Client: My target is a putative acetyltransferase from Pseudomonadota: MIRPLRHDDTEAVTALWLLSTTLAHPFISPAYWQESLPMLRDDCLPQSWSRTDEQHGVLTGFICVSRESYISALFISPLYHRQGIGNRLMAHAKRQFPMLMLEVYQLNRAARRFYRREGFRLIGRYRNEETGHLVLILQWRQRPA

My starting design is a 91-residue minibinder: SAAELVRAAEEEIRRLLEEARRLRERRRRNGPNEDDDRRIRELRHQAVVRAMEAFDYLNDETRERLIRIWYAVRRVFPEVFFLANAARAAQ

Modelled complex:
Amino acid sequence: MIRPLRHDDTEAVTALWLLSTTLAHPFISPAYWQESLPMLRDDCLPQSWSRTDEQHGVLTGFICVSRESYISALFISPLYHRQGIGNRLMAHAKRQFPMLMLEVYQLNRAARRFYRREGFRLIGRYRNEETGHLVLILQWRQRPA
Amino acid sequence: SAAELVRAAEEEIRRLLEEARRLRERRRRNGPNEDDDRRIRELRHQAVVRAMEAFDYLNDETRERLIRIWYAVRRVFPEVFFLANAARAAQ
Repeated sequence: MIRPLRHDDTEAVTALWLLSTTLAHPFISPAYWQESLPMLRDDCLPQSWSRTDEQHGVLTGFICVSRESYISALFISPLYHRQGIGNRLMAHAKRQFPMLMLEVYQLNRAARRFYRREGFRLIGRYRNEETGHLVLILQWRQRPA
Repeated sequence: SAAELVRAAEEEIRRLLEEARRLRERRRRNGPNEDDDRRIRELRHQAVVRAMEAFDYLNDETRERLIRIWYAVRRVFPEVFFLANAARAAQ
């Protein structure tokens, strides 16, 4: 079930995020993500439009979108793949925001496939100086009526 | 021209980022200030929106400048770009 993220979801969200991002980015040290956790908890989550998928009391995925229409986070539990959770979370965001932008590492091929299927287009790329890896800038726009 | 519009956007964003840096430096020296923190949030919003809008002028000539602008904003405001955090590379 898709619902708004609540403050008491914070520990579950951060645990899901850390597991999912570590597995998706084997080319980056897990320590790098651990150092970023306070920013997710203290800055991103409190200031975002956020939705979570919950099944039988278990948080299975979440999305965060800034008020500027940037997708700050979209993560699905590795234990719940192939259930359309990412598609459902994205559909909720697409109803709220007429345009969405995000970034994804070039080497995260599964995420790139998902965003391509969701109608995102590549608009730029750059090398992240801290990791040495290429990052893609992607955009989706709602079609005119 | 698209190149002129992107250069204008870059100049505007540079001024926004410079003011944000000055307020953050003041915050480091003097501690939190509610008016300054509110202004920093406004500057962040303006800079991110302007950078996103500037991609309306994307072409072969403007691409490198647009990417530089984007990266500059994300370095000053990594909390908005958390998933693909360029300064911290959180994804």

How does it sit?

Consultant: All structures and binding effects here are inferred by computation, not observed. The binder's second and third helices lie across the target's strands. Binder M52, F55 and W70 share target M101, while binder D56 and R74 form salt bridges with target R141 and E103. A tail follows, setting binder E79 beside target M39 and D43, and binder F82 against target W17, M39 and L40. Each step changes the template, the best binder so far.

Client: Do A84Y, A87E, A89R and Q91N make a better or a worse binder?

Consultant: Neither; predicted binding stays comparable. In the tail, Y84 trades target E103 for F75, and E87 gains a hydrogen bond to the backbone of target G86. R89 sits near the like charge of target R117, so gains and costs may cancel. The template stays.

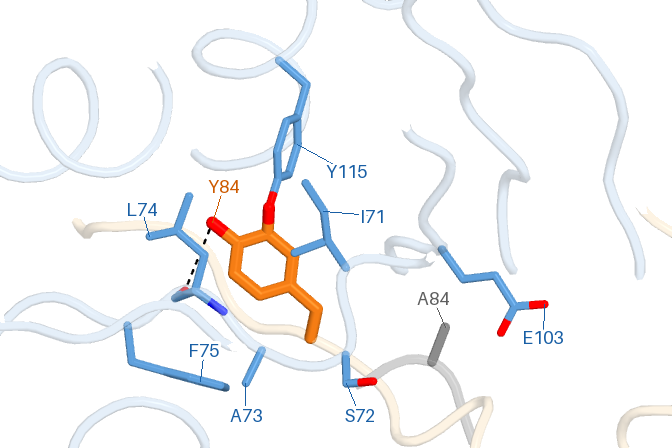
A84Y near target F75 and E103, with the old side chain gray, the new one orange and target residues blue. These views use one predicted model apiece and draw its polar contacts as dashes; the discussion ignores those that don't recur across predictions.

Client: After M52Y, A86Y, R88N and A89M, does predicted binding go down?

Consultant: Yes, sharply, and no reliable pose emerges. Only M52 has steady contacts beforehand, with target E68, Y70 and M101. A rigid ring may fit there less well than flexible methionine, but the tail changes could also be responsible.

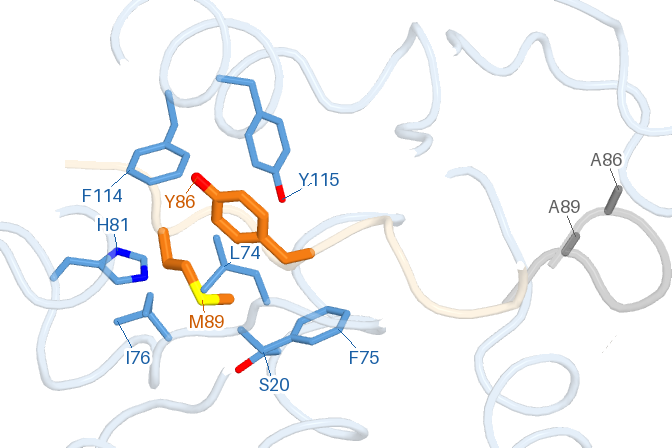
A86Y and A89M overlaid on the template's pose, near target F75, I76 and F114.

Client: Does N85G leave binding intact?

Consultant: Yes, and it is predicted to improve it, so this becomes the template. N85 has no steady contact, and G85 only grazes target Y105. The pose shifts, suggesting that glycine's backbone freedom lets the tail settle differently.

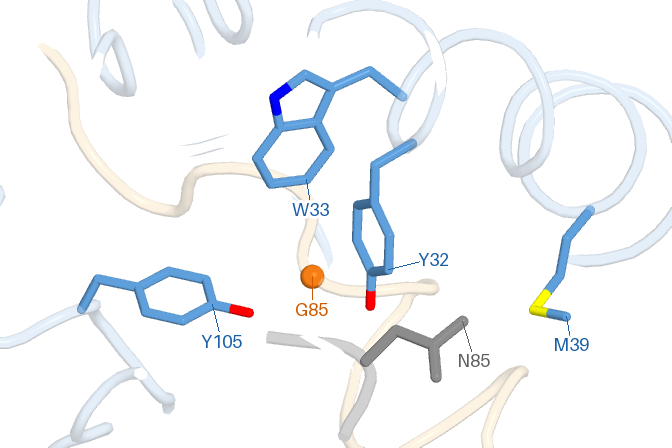
N85G near target Y32, W33 and Y105.

Client: Is the binder better or worse with E79K?

Consultant: Much worse, by prediction. E79 lies against target M39 and D43, whereas K79 merely brushes target E130. The pose moves, and binder R44 loses its hydrogen bond to target Q47. Lysine might seem a natural partner for D43, but it does not stay there.

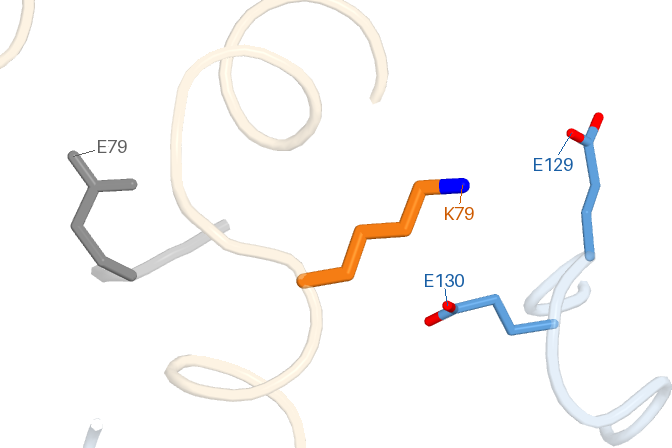
E79K near target E129 and E130.

Client: Does predicted binding drop with F55Y?

Consultant: Yes, steeply, leaving no dependable pose. F55, on the second helix, rests against target M101 and I123. Tyrosine adds only a hydroxyl, which probably crowds this greasy patch or is buried without a partner.

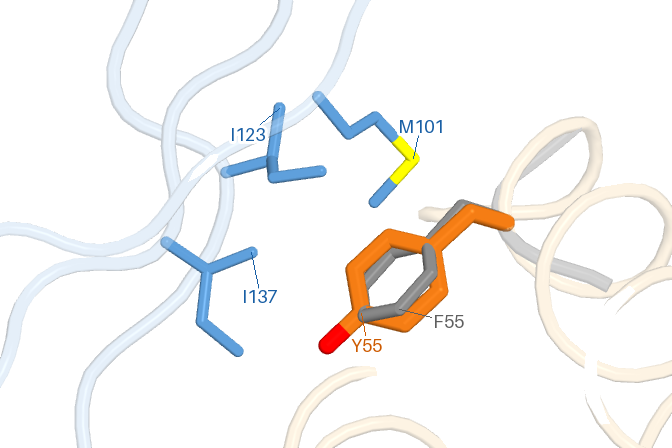
F55Y overlaid on the template's pose, near target M101, I123 and I137.

Client: Does binding survive F55I, F81L, A84N and A86E?

Consultant: No, it is predicted to suffer badly, and the placement becomes uncertain. The F55 ring leaves target M101 and I123, and a charge replaces A86, which touches target W33 and F75. Either could hurt. F81 and A84 have little contact to lose.

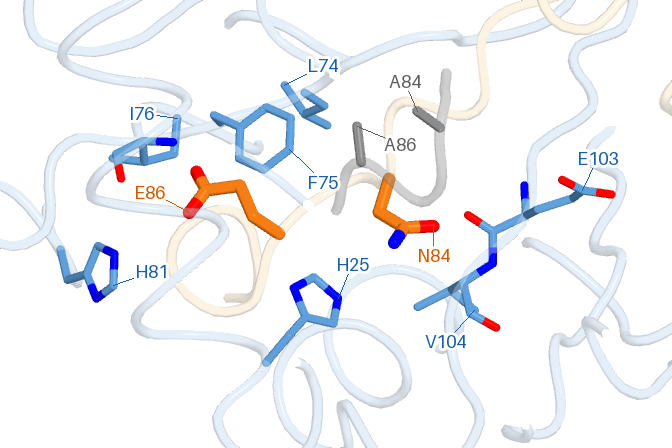
A84N and A86E overlaid on the template's pose, near target F75, I76 and E103.

Client: Better or worse with Y71E, R74D, F81R and G85V?

Consultant: Far worse in the prediction, with no trustworthy pose. On the third helix, Y71 and R74 both lean on target Y126. Acids there would face a region containing target E103 and E129, so repulsion is plausible. The tail also loses a ring and its flexible glycine, so the cause stays open.

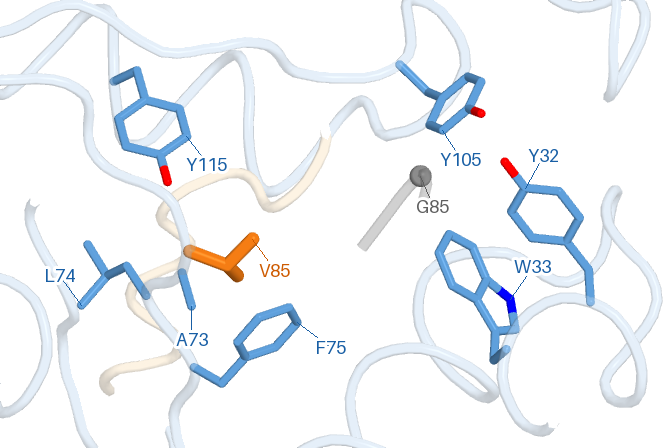
G85V overlaid on the template's pose, near target W33, F75 and Y105.

Client: Do L58R and L83P lower predicted binding?

Consultant: No, it rises instead, and both join the template. R58 keeps leucine's contact with target I123. Position 83 moves from target L40 and C44 to W33 and Y105. In the shifted pose, binder F82 reaches target C44, and binder A84 makes a backbone hydrogen bond with target E103. Proline may brace the tail, though neither change is tested alone.

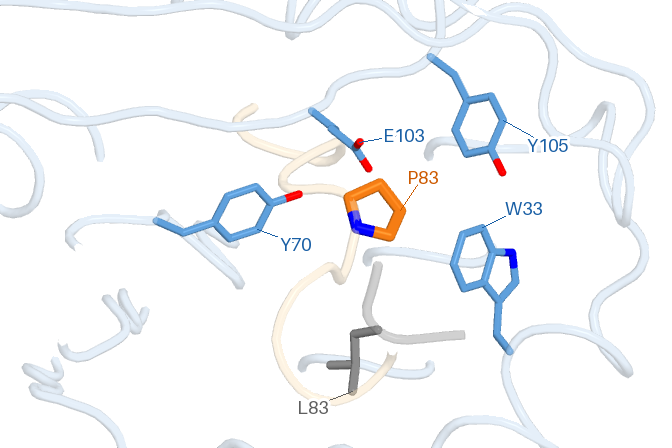
L83P near target W33 and Y105.

Client: Is binding intact after A84F and A90R?

Consultant: No, the predicted loss is large, and no pose is convincing. A84 tucks against target I71, its backbone bonded to target E103 and Y115, while A90 touches target F114. Larger side chains may not fit this tail arrangement, but I cannot separate their effects.

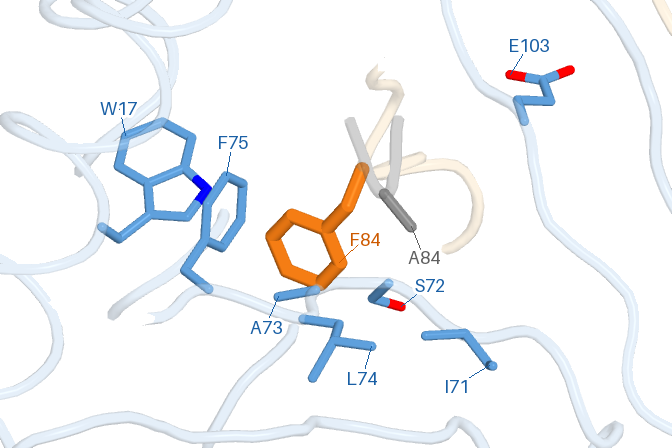
A84F overlaid on the template's pose, near target I71, F75 and E103.

Client: Do E79R and F81K make it better or worse?

Consultant: Worse, as modelled. R79 leaves target M39 and D43 for S72. K81 gives up target Y70 and forms a salt bridge with target E35. Meanwhile binder F82 loses target M39 and L40, and that hydrophobic packing may be worth more than the new charge pair.

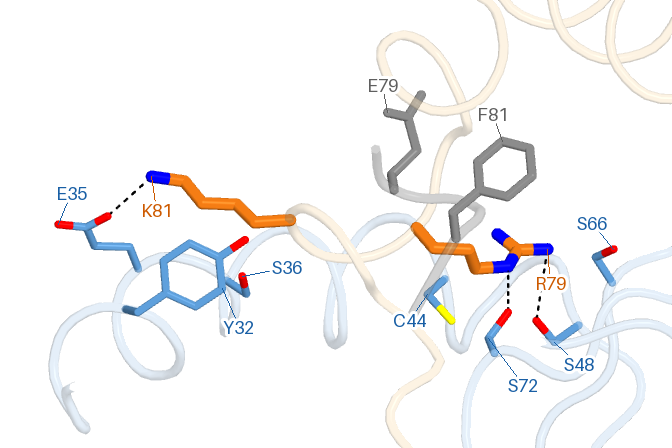
F81K and E79R near target Y32, E35, S36 and S72.

Client: With R41E, V49T, R58L and A84E, does predicted binding fall?

Consultant: Yes, a long way. E84 loses alanine's backbone bonds to target E103 and Y115, and T49 loosens against target E68. Positions 41 and 58 keep similar contacts. A displaced tail is a plausible cause, though not an isolated one.

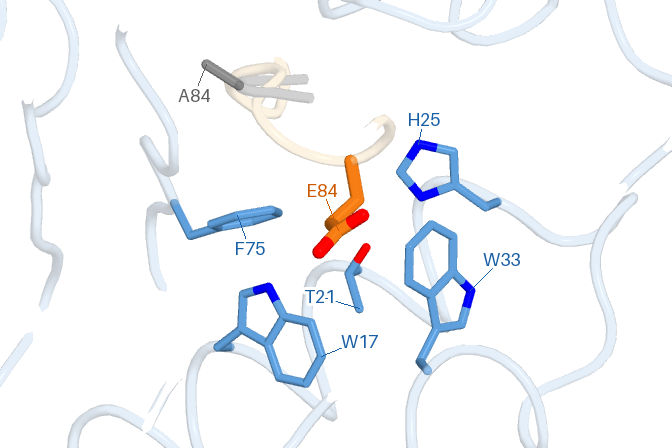
A84E near target W17, W33 and F75.

Client: Does Y71R preserve binding?

Consultant: Yes, predicted binding is essentially untouched. Arginine still lies along target Y126 and E129, replacing a hydrogen bond to the E129 backbone with a salt bridge. That looks like an even exchange, and the template keeps tyrosine.

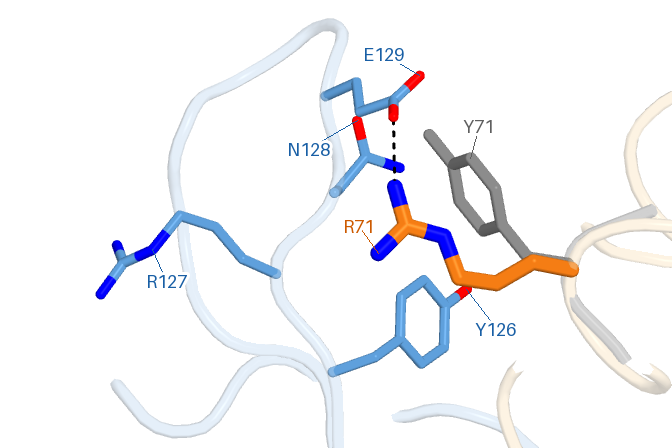
Y71R near target Y126 and E129.

Client: Is it a better or a worse binder with H45Y, R58E, A84F and Q91N?

Consultant: A worse one, by prediction. Y45 lacks histidine's hydrogen bond to target E68, E58 nearly lets go of target I123, and N91 loses faint contacts. F84 finds target E103, V104, Y105 and V135, but gives up alanine's backbone bonds. The losses seem to outweigh the new packing.

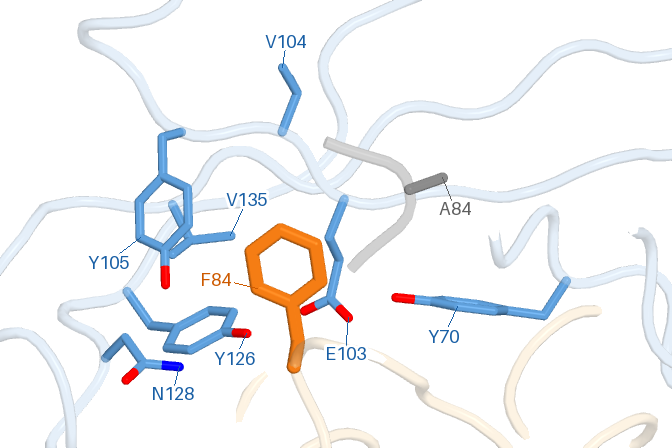
A84F near target E103, V104, Y105 and V135.

Client: Does predicted binding decline with R24L and A90R?

Consultant: No, it stays level, and the template stands. Position 24, on the first helix, has no steady contact either way. R90 loses target F114 and approaches the like charge of target R82, with no evident cost. So A90R alone probably does not explain its earlier failure alongside A84F.

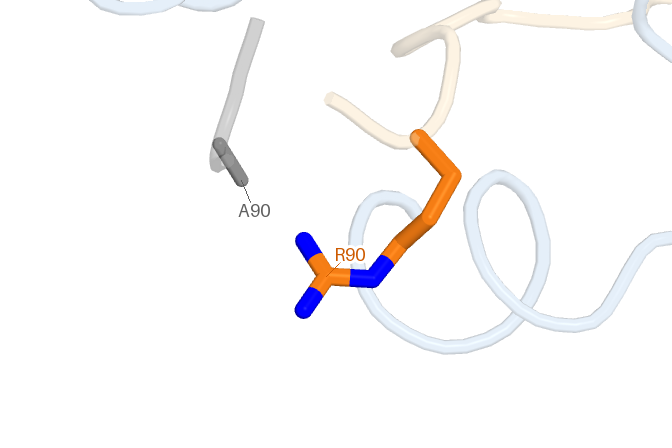
A90R, with no target residue close enough to be drawn.

Client: Do V48P, V49T, Y71Q and F82L leave binding intact?

Consultant: Yes, it is predicted to be about the same, so none is kept. P48 still meets target E68, though T49 hardly does, and Q71 retains target Y126 but loses E129. L82 loses target W17 yet holds M39, L40 and C44, suggesting that a smaller hydrophobic side chain can serve.

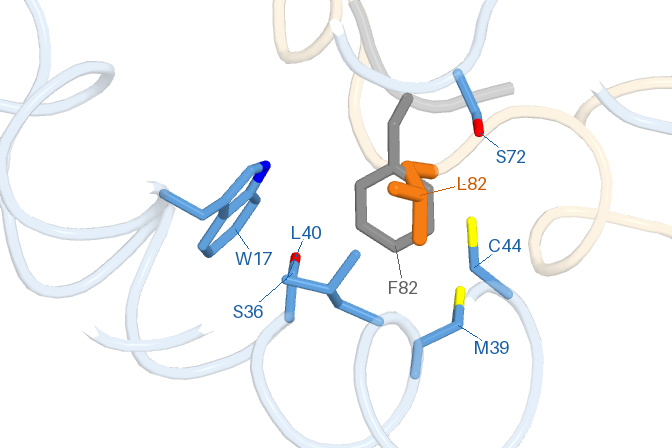
F82L near target W17, M39, L40 and C44.

Client: Better or worse with N30E, Y71R, V80Y and A84F?

Consultant: Better, as predicted, and all four enter the template. Y80 keeps valine's contact with target Y70 and adds hydrogen bonds to target S66 and E68. F84 leaves target I71 for E103, V104, Y105 and V135, and R71 pairs with target E129. Position 30 stays out of contact. Y71R is neutral alone and A84F appears in losing combinations, so Y80 may matter, but no variant isolates it.

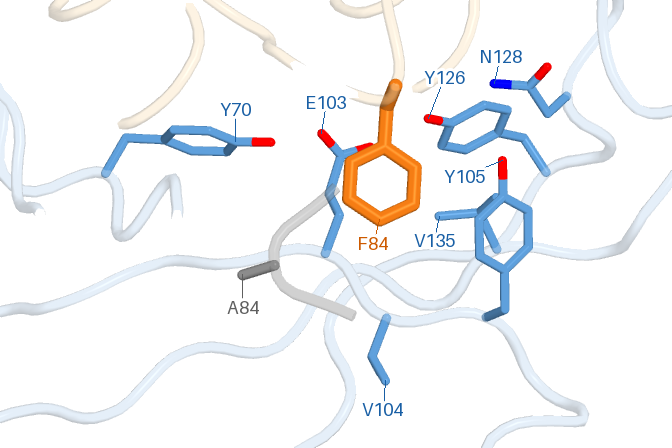
A84F near target V104, Y105, N128 and V135.

Client: Does F84Y weaken predicted binding?

Consultant: No, it holds steady, and phenylalanine stays. Tyrosine keeps only target Y105 and loses a backbone bond to target N128, while binder E79 regains target M39. The contacts do not fully explain why so little changes.

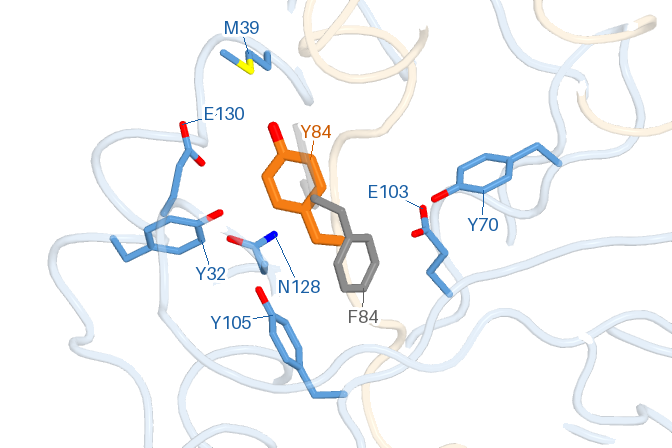
F84Y near target E103, Y105 and N128.

Client: Does binding hold up under H45R, M52Q, A87S and R88A?

Consultant: No, it is predicted to weaken. R45 loses the hydrogen bond to target E68, and Q52 bonds to that residue's backbone but leaves target Y70. In the tail, S87 bonds to target H25 and A88 touches target F75, apparently too little to offset the losses along the helix.

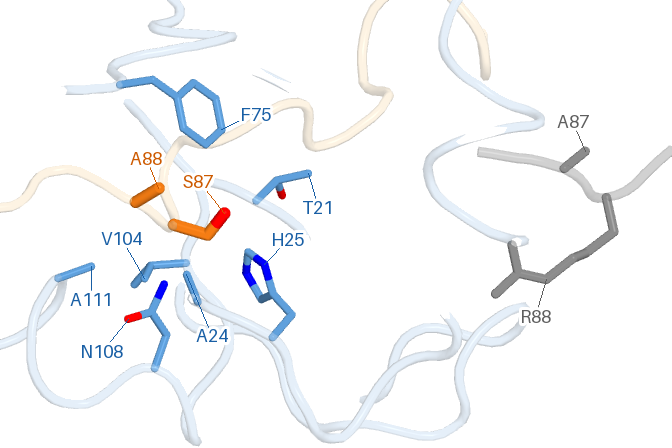
R88A and A87S near target H25, F75 and N108.

Client: Which design is best overall?

Consultant: The one carrying N30E, L58R, Y71R, V80Y, L83P, A84F and N85G. It is predicted to bind far better than the start, with a confidently modelled interface: SAAELVRAAEEEIRRLLEEARRLRERRRREGPNEDDDRRIRELRHQAVVRAMEAFDYRNDETRERLIRIWRAVRRVFPEYFFPFGAARAAQ

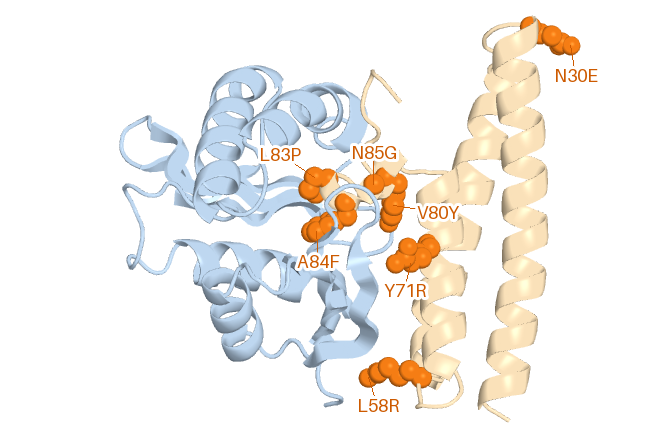
The final complex, target pale blue and binder pale orange, with side chains that differ from the start as orange spheres.

Client: What does this target want from a binder?

Consultant: The predictions favor a hydrophobic core over target M101, I123 and I137, supplied by binder M52, F55 and W70. Around it, binder H45, D56 and R74 make polar bonds to target E68, R141 and E103. Binder position 71 accepts tyrosine or arginine beside target Y126 and E129.

In the binder's tail, they favor glycine at 85 and a hydrophobic residue at 82 against target M39 and L40. Proline at 83, tyrosine at 80 and an aromatic at 84 also suit the best design, though their gains come only in combinations.

The clearest things to avoid are tyrosine at binder position 55 and lysine at 79, each predicted to be very costly alone. With less certainty, avoid arginine at 79, acids at 71, 74 and 84, and replacing H45 or M52.